The target is an isoprenyl transferase from Streptomyces.

Target sequence: MTDSTLHIAVIMDGNGRWAQAAGLPRSAGHERAHLSVESTVTAALENGVTHLSLFAFSSENWNRPESEVALLMQPERWLVTEHEVESYRQRNVQVAFLGDLNDPRIPATCSHWLRTVEEHTTTHNPQLRVTVAFNYGGRQEIAEAARLCGTKTRLGAQEDFHQHMWSAHLPDIDLLIRTSGEHRISNFMLWSLWYAELIFTDTLWPDFRAIHFSRALTEYRMRHRRYGTLSG

Starting binder sequence: GDDLEDFDLDGDDEEDLEEIEKKFIKLLESLAKNGNFKKLQDALVKFVIKLAEKGEDEMFDAILDHYEELLNEKFRKKRR

Folding the sequences together gives this model.
Amino acid sequence: MTDSTLHIAVIMDGNGRWAQAAGLPRSAGHERAHLSVESTVTAALENGVTHLSLFAFSSENWNRPESEVALLMQPERWLVTEHEVESYRQRNVQVAFLGDLNDPRIPATCSHWLRTVEEHTTTHNPQLRVTVAFNYGGRQEIAEAARLCGTKTRLGAQEDFHQHMWSAHLPDIDLLIRTSGEHRISNFMLWSLWYAELIFTDTLWPDFRAIHFSRALTEYRMRHRRYGTLSG
Amino acid sequence: GDDLEDFDLDGDDEEDLEEIEKKFIKLLESLAKNGNFKKLQDALVKFVIKLAEKGEDEMFDAILDHYEELLNEKFRKKRR
């Protein structure tokens, strides 16, 4: 019996560069970004993806200008709008958040929206599981898991370590897509990437659409003709 | 299995700690070159747990920085 998964992760980069190139305020790229998220979710559903992970706000993004951080703390405007939450619920798409979500720097209104999205899209046996990394750092995830193991005295540390990872419930990543021409992982899901394929695109996130996702997935599938057992 | 015994953190000498860090980084590089990523992750888990237990935050950060660089190097090899 094969219970296969396909886990695609995306580093959604280029919102600021897009706005700059268009001669627009920095917020314009972020305000367009949710359309690219929705287009990507739709493409994932249509292409048999089981797990989609999106890097929305890194723990290092706190160092951005205050006006940009304030905008990013309104995910209902740029990441998952109220309309899109209802659409995802109707399409059996579960959305969950991954990261240091209890950080007091996150405004109560932002935290409330994240919980609302999770509650509204919780479903039995979803068609697609979307994980949004928010206030996420891969090193922090590893450090927290290691600290929790270090307060215990039992053998078998590897399995105990894994269970303390925020991402413990996710399969390893099969494909990582990074937009905006940057060729680095940038502290994203470090523990899940060893076997991943990586595809870079110069497309900026606000321009990224289903066609770009499908092209990346097609290339991934050409690299990996076989899933599961060989000639089995 | 005695490779991790070479990484005894009970000594307080900072020069010993720097040598331990260098040796562990070389172990990770060797495992990555040989394609033995499962052993790489196993070694990394065991070592970072020990670093956390001893409060060796600077070495912890250095090791994770290097781990990320190994991932980035792996992906550079796969680019066109």
């Amino acid at each position: 019996m094969t219970d296969s998964t396909l886990h695609i992760a995306v580093i959604m980069d280029g919102n600021g560069r897009w706005a700059q190139a268009a001669g627009l305020p920095r917020s314009a790229g972020h305000e367009r970004a949710h359309l690219s998220v929705e287009s990507t979710v739709t493409a994932a559903l249509e292409n048999g993806v089981t797990h989609l992970s999106l890097f929305a706000f890194s723990s290092e993004n706190w160092n951005r200008p205050e006006s940009e951080v304030a905008l990013l703390m309104q995910p209902e405007r740029w990441l998952v709008t109220e309309h899109e939450v209802e659409s995802y619920r109707q399409r059996n798409v579960q959305v969950a958040f991954l990261g240091d979500l209890n950080d007091p720097r996150i405004p109560a209104t932002c935290s409330h929206w994240l919980r609302t999205v999770e509650e509204h899209t919780t479903t039995h046996n979803p068609q697609l599981r979307v994980t949004v990394a928010f206030n996420y750092g891969g090193r922090q995830e590893i450090a927290e898991a290691a600290r929790l193991c270090g307060t215990k005295t039992r053998l078998g540390a590897q399995e105990d370590f894994h269970q303390h990872m925020w991402s413990a419930h996710l399969p390893d990543i099969d494909l990582l897509i990074r937009t905006s021409g940057e060729h680095r992982i940038s502290n994203f899901m470090l523990w899940s990437l060893w076997y991943a394929e990586l595809i870079f695109t110069d497309t900026l996130w606000p321009d990224f659409r289903a066609i770009h996702f499908s092209r990346a997935l097609t290339e991934y599938r050409m690299r990996h003709r076989r899933y599961g057992t060989l000639s089995g | 299995g005695d490779d991790l015994e070479d990484f005894d953190l009970d000594g307080d000498d900072e020069e010993d700690l720097e040598e331990i860090e260098k040796k562990f980084i070389k172990l990770l590089e060797s495992l990555a070159k040989n394609g033995n990523f499962k052993k790489l992750q196993d070694a990394l888990v065991k070592f970072v747990i020990k670093l956390a237990e001893k409060g060796e935050d600077e070495m912890f950060d250095a090791i994770l920085d290097h781990y990320e660089e190994l991932l980035n190097e792996k992906f550079r090899k796969k680019r066109r």

All structures and outcomes here are computed by predicting and comparing interfaces; none is measured.

The first variant makes D65E, E68Y and L70F in the binder's third helix, and predicted affinity falls sharply. Binder E68 forms a salt bridge with target R139 and hydrogen bonds to the backbone of S186 and N187. Tyrosine keeps the N187 bond and adds one to target R184, but gives up the bridge and the S186 bond. Binder E65 still pairs with target R139, while F70 makes no lasting contact. The bulky ring at 68 may be the problem, though it is not tested alone.

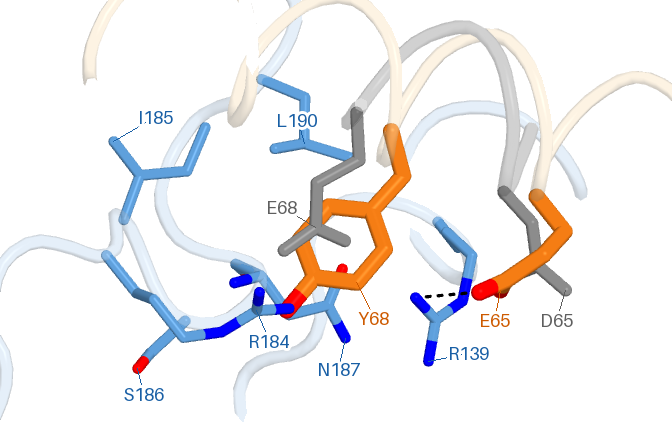
E68Y and D65E near target R139, S186 and N187, with old side chains gray, new ones orange and target residues blue. The close-ups each come from a single predicted structure, whose polar contacts are dashed; the text counts only contacts that most of the models share.

With Y67A, E68A and K78I, the binder is predicted to bind far worse than the starting design. Its Y67 lies against target L190, W191 and W194, hydrogen bonding to W194 and the L190 backbone. The two alanines only graze the target, and I78 loses the salt bridge to target E197. Several anchors go at once, so their shares cannot be separated.

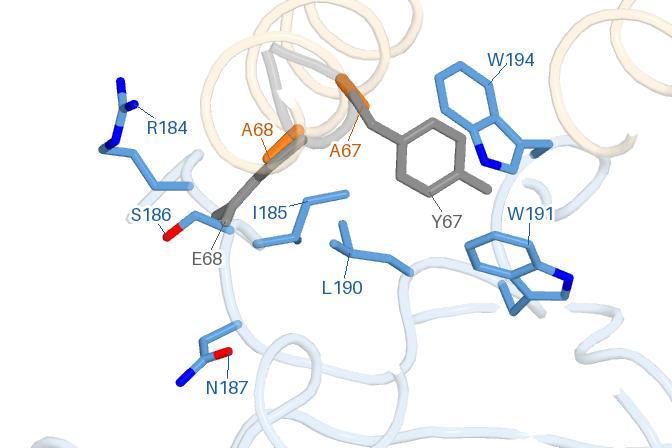
Y67A and E68A beside target S186, L190, W191 and W194.

K38E, V45A and I49V, in the second helix, are expected to enhance affinity, and all are carried forward. Binder E38 gains a hydrogen bond to target Y195. The smaller A45 keeps target F161 and W191 but leaves Q158, and binder V49 keeps target A146 and C149 but leaves A157 and F161. The new bond, an easier fit for the trimmed helix, or both may account for the gain.

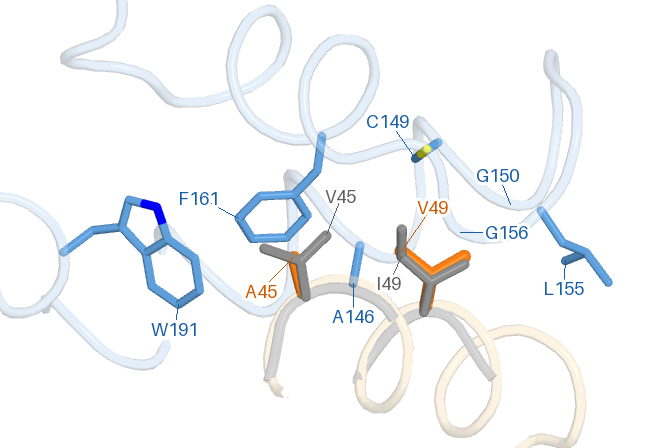
V45A and I49V facing target A146, C149, F161 and W191.

Adding L44F, E53Y and E69A to the best design so far leaves computed binding about level, so they are not kept. Binder F44 reaches target I142 as well as W191, Y53 stays on target G150, and A69 gives up only a marginal contact. Binder positions 45, 48 and 49 each lose some packing, which may offset the larger ring's reach.

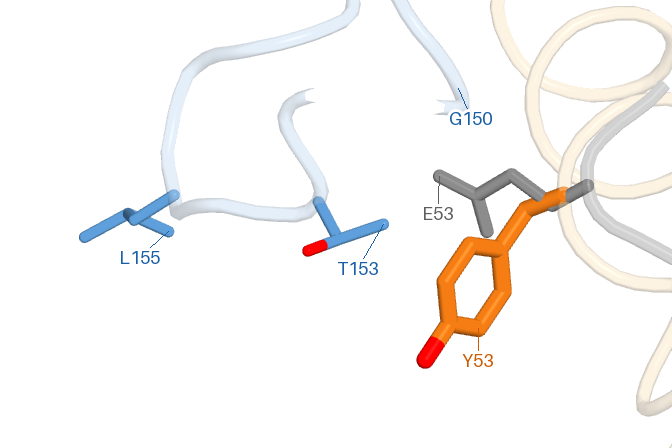
E53Y next to target G150, T153 and L155.

After E38D, E53L and K74M, predicted affinity is essentially unchanged, and the edits are set aside. Aspartate still hydrogen bonds to target Y195, and leucine still rests on target G150. Methionine stays against target W194 without the lysine's bond to its backbone, suggesting that this bond is dispensable.

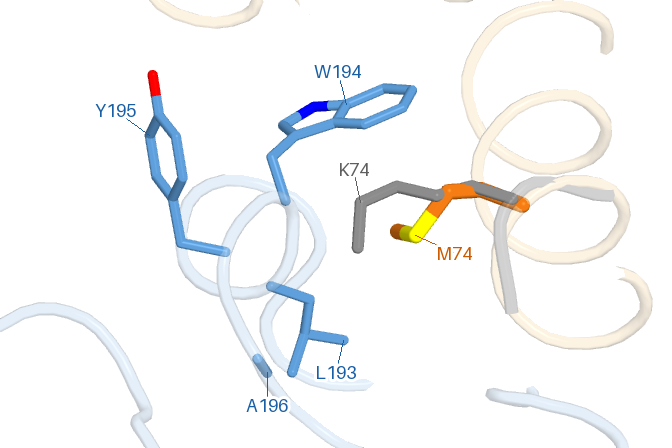
K74M alongside target W194 and Y195.

The variant with F37W, F60Y and N72D is predicted to bind about as well as the best design so far, which stands. Binder Y60 adds hydrogen bonds to the backbone of target R139 and A143, and D72 preserves the bond to target I185. Against that, binder W37 loses target Y195, and binder L40 and Y67 lose target W194, so gains and losses may cancel.

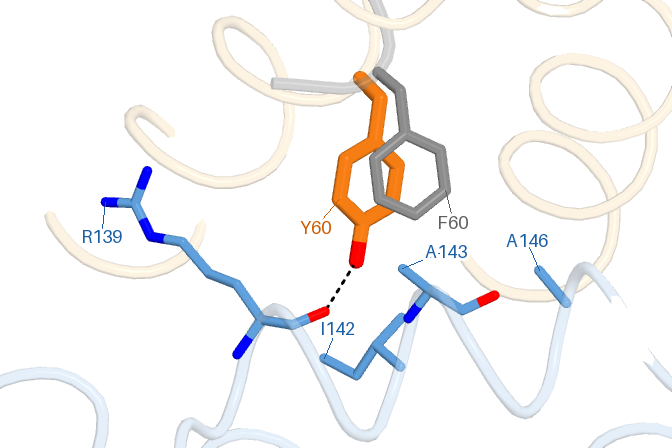
F60Y against target R139, I142, A143 and A146.

L64I, E68D and L70F make the modelled interaction weaker. Isoleucine keeps the leucine's contacts with target R139 and I142, and binder F70 again finds no stable partner. Binder D68 loses both the salt bridge to target R139 and the backbone bonds to S186 and N187. Aspartate has the same charge as glutamate but is probably one carbon too short here.

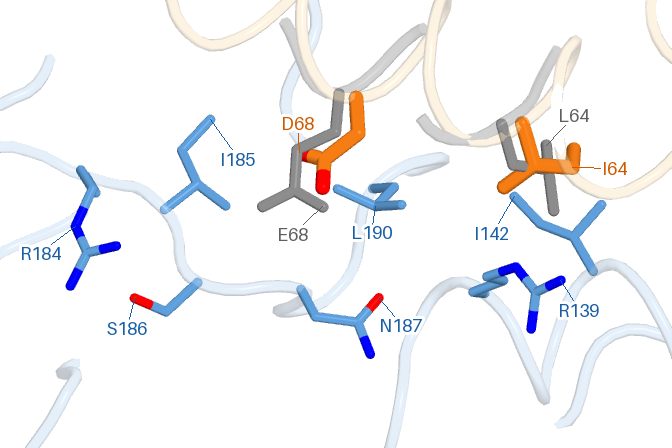
E68D and L64I near target R139, I142, S186 and N187.

With D42H, F60E and Y67R, computed binding goes down steeply. The binder cannot be placed reliably, so there are no new contacts to interpret. Binder F60 normally covers target I142 and A143, and Y67 covers target L190 and W194. Replacing both rings with charges plausibly suits these nonpolar surfaces poorly.

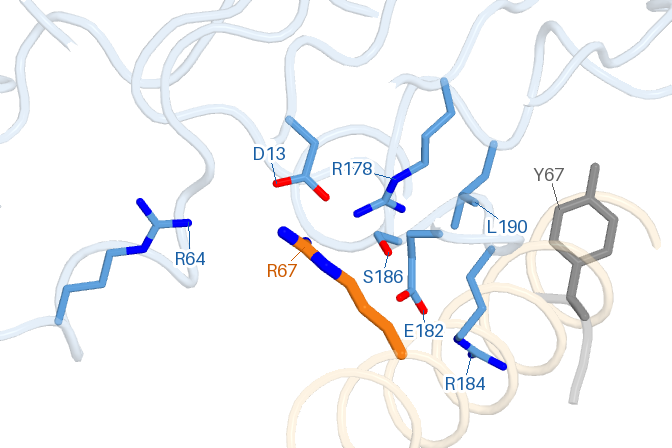
Y67R, with the variant laid onto the earlier design's pose, near target R178, R184, S186 and L190.

D42L, V48L and E68H leave the modelled interaction about as strong as before and are not adopted. Binder L42 settles against target Q158, while L48 makes only glancing contacts. Binder H68 loses the salt bridge to target R139 but hydrogen bonds to the backbone of I185 and S186. The bridge therefore seems replaceable, at least alongside these other changes.

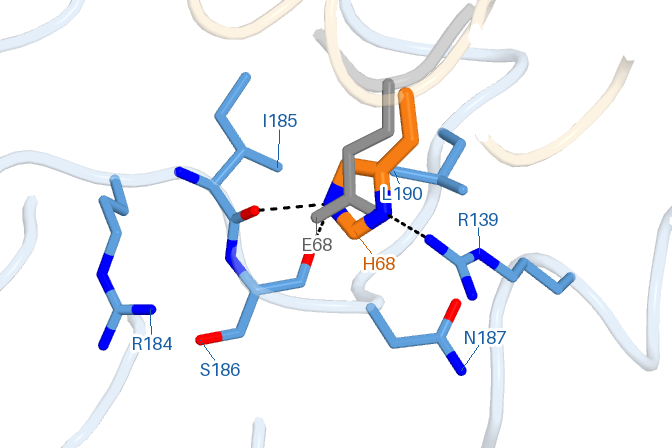
E68H beside target R139, I185, S186 and L190.

Together, L64R, F75Y and R79E are expected to reduce affinity greatly. At binder position 64, arginine loses the packing against target I142 and brings a positive charge close to target R139, a likely source of repulsion. Binder E79 also loses the hydrogen bond to target H183. Binder Y75 keeps its packing and adds bonds to the backbone of target L193 and A196, but any benefit is hidden.

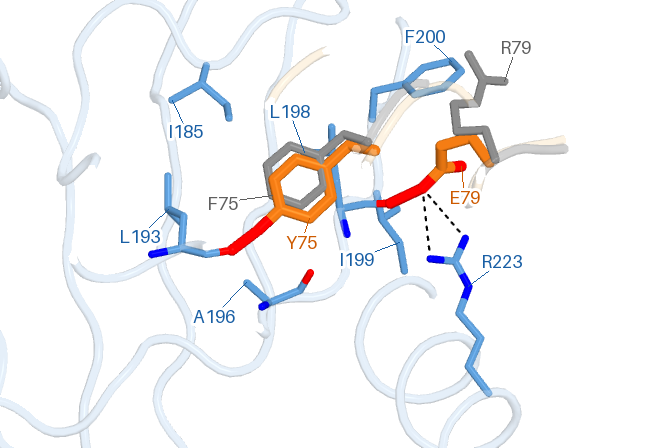
F75Y and R79E among target L193, A196, L198 and F200.

With Q41K, K74Y and R79N, predicted affinity rises, making this the best design so far. Binder K41 loses a backbone hydrogen bond yet still lies along target W191 and W194, and Y74 sets a ring against that same W194. Binder N79 trades target H183 and F200 for a bond to the L198 backbone. Tryptophans pair well with both cations and aromatic rings, which may help, but no single edit can be credited.

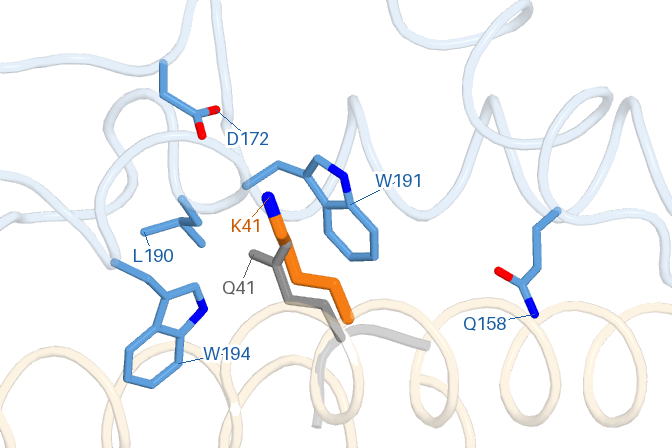
Q41K near target D172, W191 and W194.

Made on this new base, K46Y, V49L and Y67R yield a variant predicted to bind far worse. No trustworthy placement emerges, so contacts cannot explain the drop. Y67R is common to both variants with this problem, suggesting that arginine cannot stand in for the tyrosine among target I142, L190, W191 and W194.

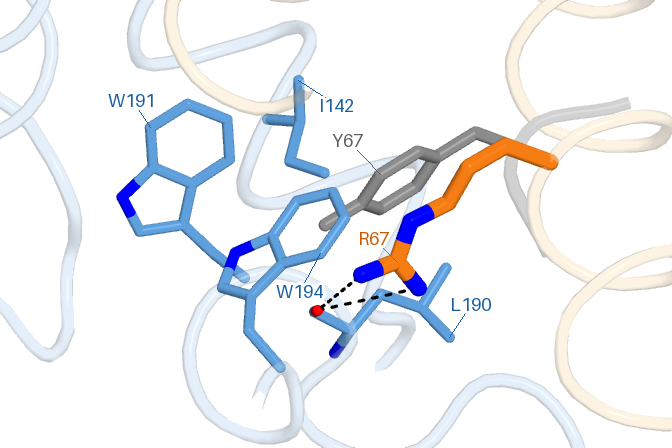
Y67R with target I142, L190, W191 and W194.

K41I, D65E and F75L send computed binding down. Isoleucine still touches target W191 and W194, but without the lysine's charge. This time binder E65 loses the salt bridge to target R139, and L75 keeps target I185, L193 and L198 but no longer reaches W194. Any of these changes could contribute.

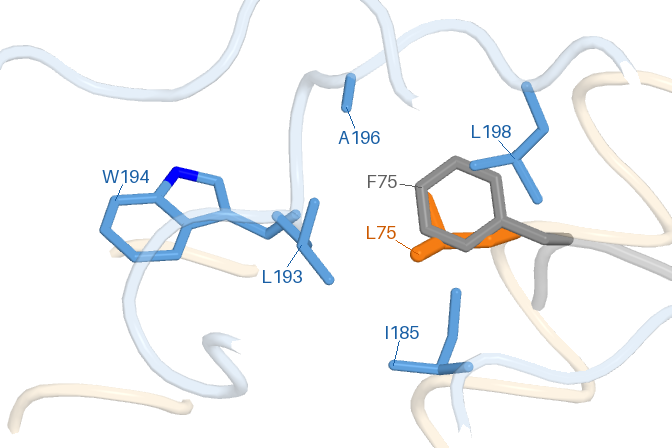
F75L among target I185, L193, W194 and L198.

Under F37L, L40M and K41V, the modelled interaction gets much weaker. Binder L37 loses target Y195, as does its neighbor E38, and binder M40 and A32 come away from target W194. Valine still contacts both target tryptophans. Thinner coverage of the target's W194 and Y195 is a plausible cause, although similar losses are tolerated in the F37W variant.

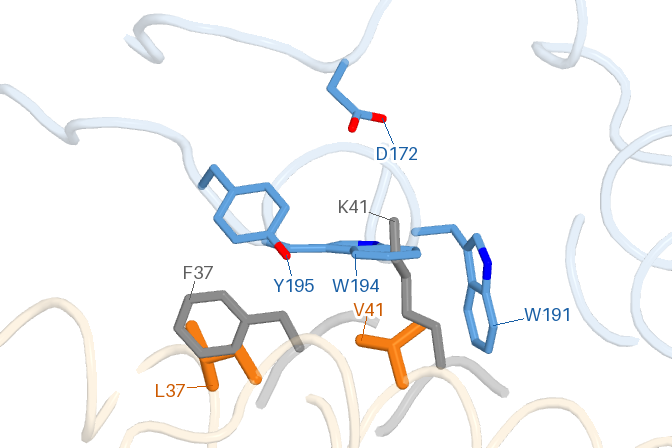
K41V and F37L facing target W191, W194 and Y195.

When K41Y, A45L and E53Y are combined, predicted affinity falls a long way. The new contacts hardly explain it: binder Y41 adds a hydrogen bond to target W191, and L45 adds target Q158. Binder Y53 draws back from target G150 and L155, but that edit also appears in a neutral variant. Extra bulk at 41 and 45 may shift the helix, consistent with binder F37 losing target Y195.

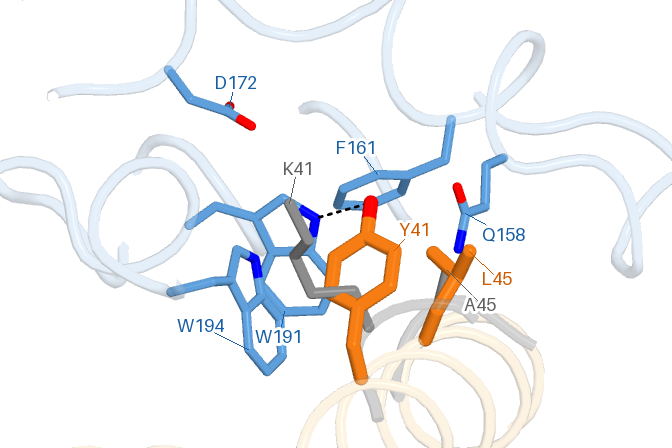
K41Y and A45L beside target Q158, F161, W191 and W194.

L70I, L71S and Y74E are expected to reduce affinity. Binder I70 only brushes target W194, and the small, polar S71 loses target L190. Binder E74 remains against target W194 but offers a carboxylate in place of a ring. Together they probably leave this hydrophobic patch less well buried.

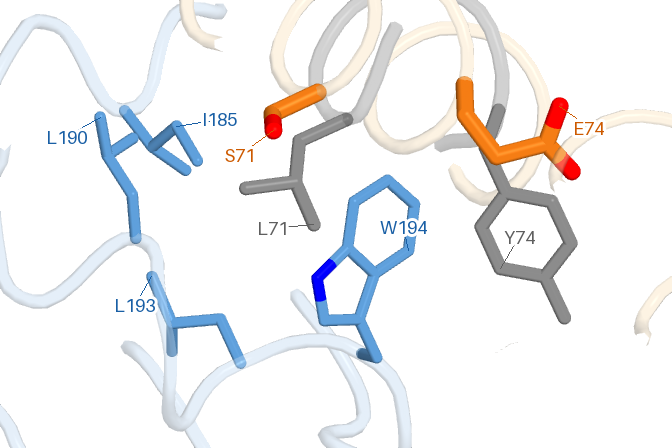
L71S and Y74E near target L190, L193 and W194.

The best design overall carries K38E, Q41K, V45A, I49V, K74Y and R79N, and is predicted to bind far better than the start, with a confidently modelled interface.

Final sequence: GDDLEDFDLDGDDEEDLEEIEKKFIKLLESLAKNGNFEKLKDALAKFVVKLAEKGEDEMFDAILDHYEELLNEYFRKKNR

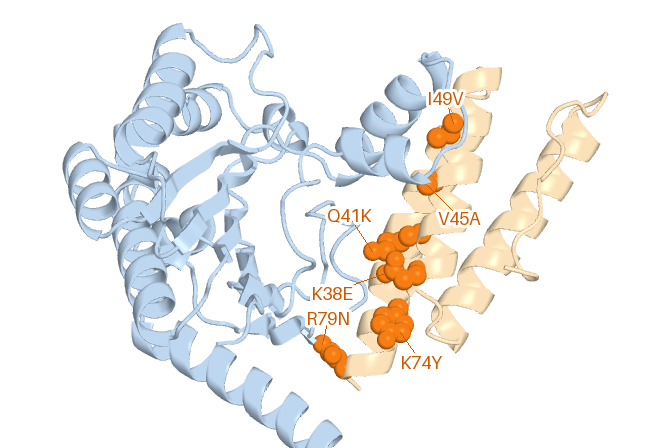
The whole final complex, with the target pale blue, the binder pale orange and side chains that differ from the start as orange spheres.

The predictions favor a binder that surrounds target L190, W191, W194 and Y195 with aromatic and aliphatic side chains from two helices. Binder Y67 appears central, supported by F37, L40, L44, L70, L71, Y74 and F75. On the second helix they favor lysine at 41, an acid at 38 to bond with target Y195, and small residues at 45 and 49, facing target F161, A146 and C149. On the third, they favor a nonpolar residue at 64, aspartate at 65 beside target R139, and glutamate or histidine at 68 to bond with the target backbone around S186. Asparagines at binder positions 72 and 79 supply further backbone bonds.

The predictions disfavor arginine at binder position 64 or 67, alanine at 67, and alanine, aspartate or tyrosine at 68. They also argue against isoleucine, valine or tyrosine at 41, leucine at 45, and serine at 71 combined with glutamate at 74. Every edit comes with two others, so each of these preferences is an inference from combinations.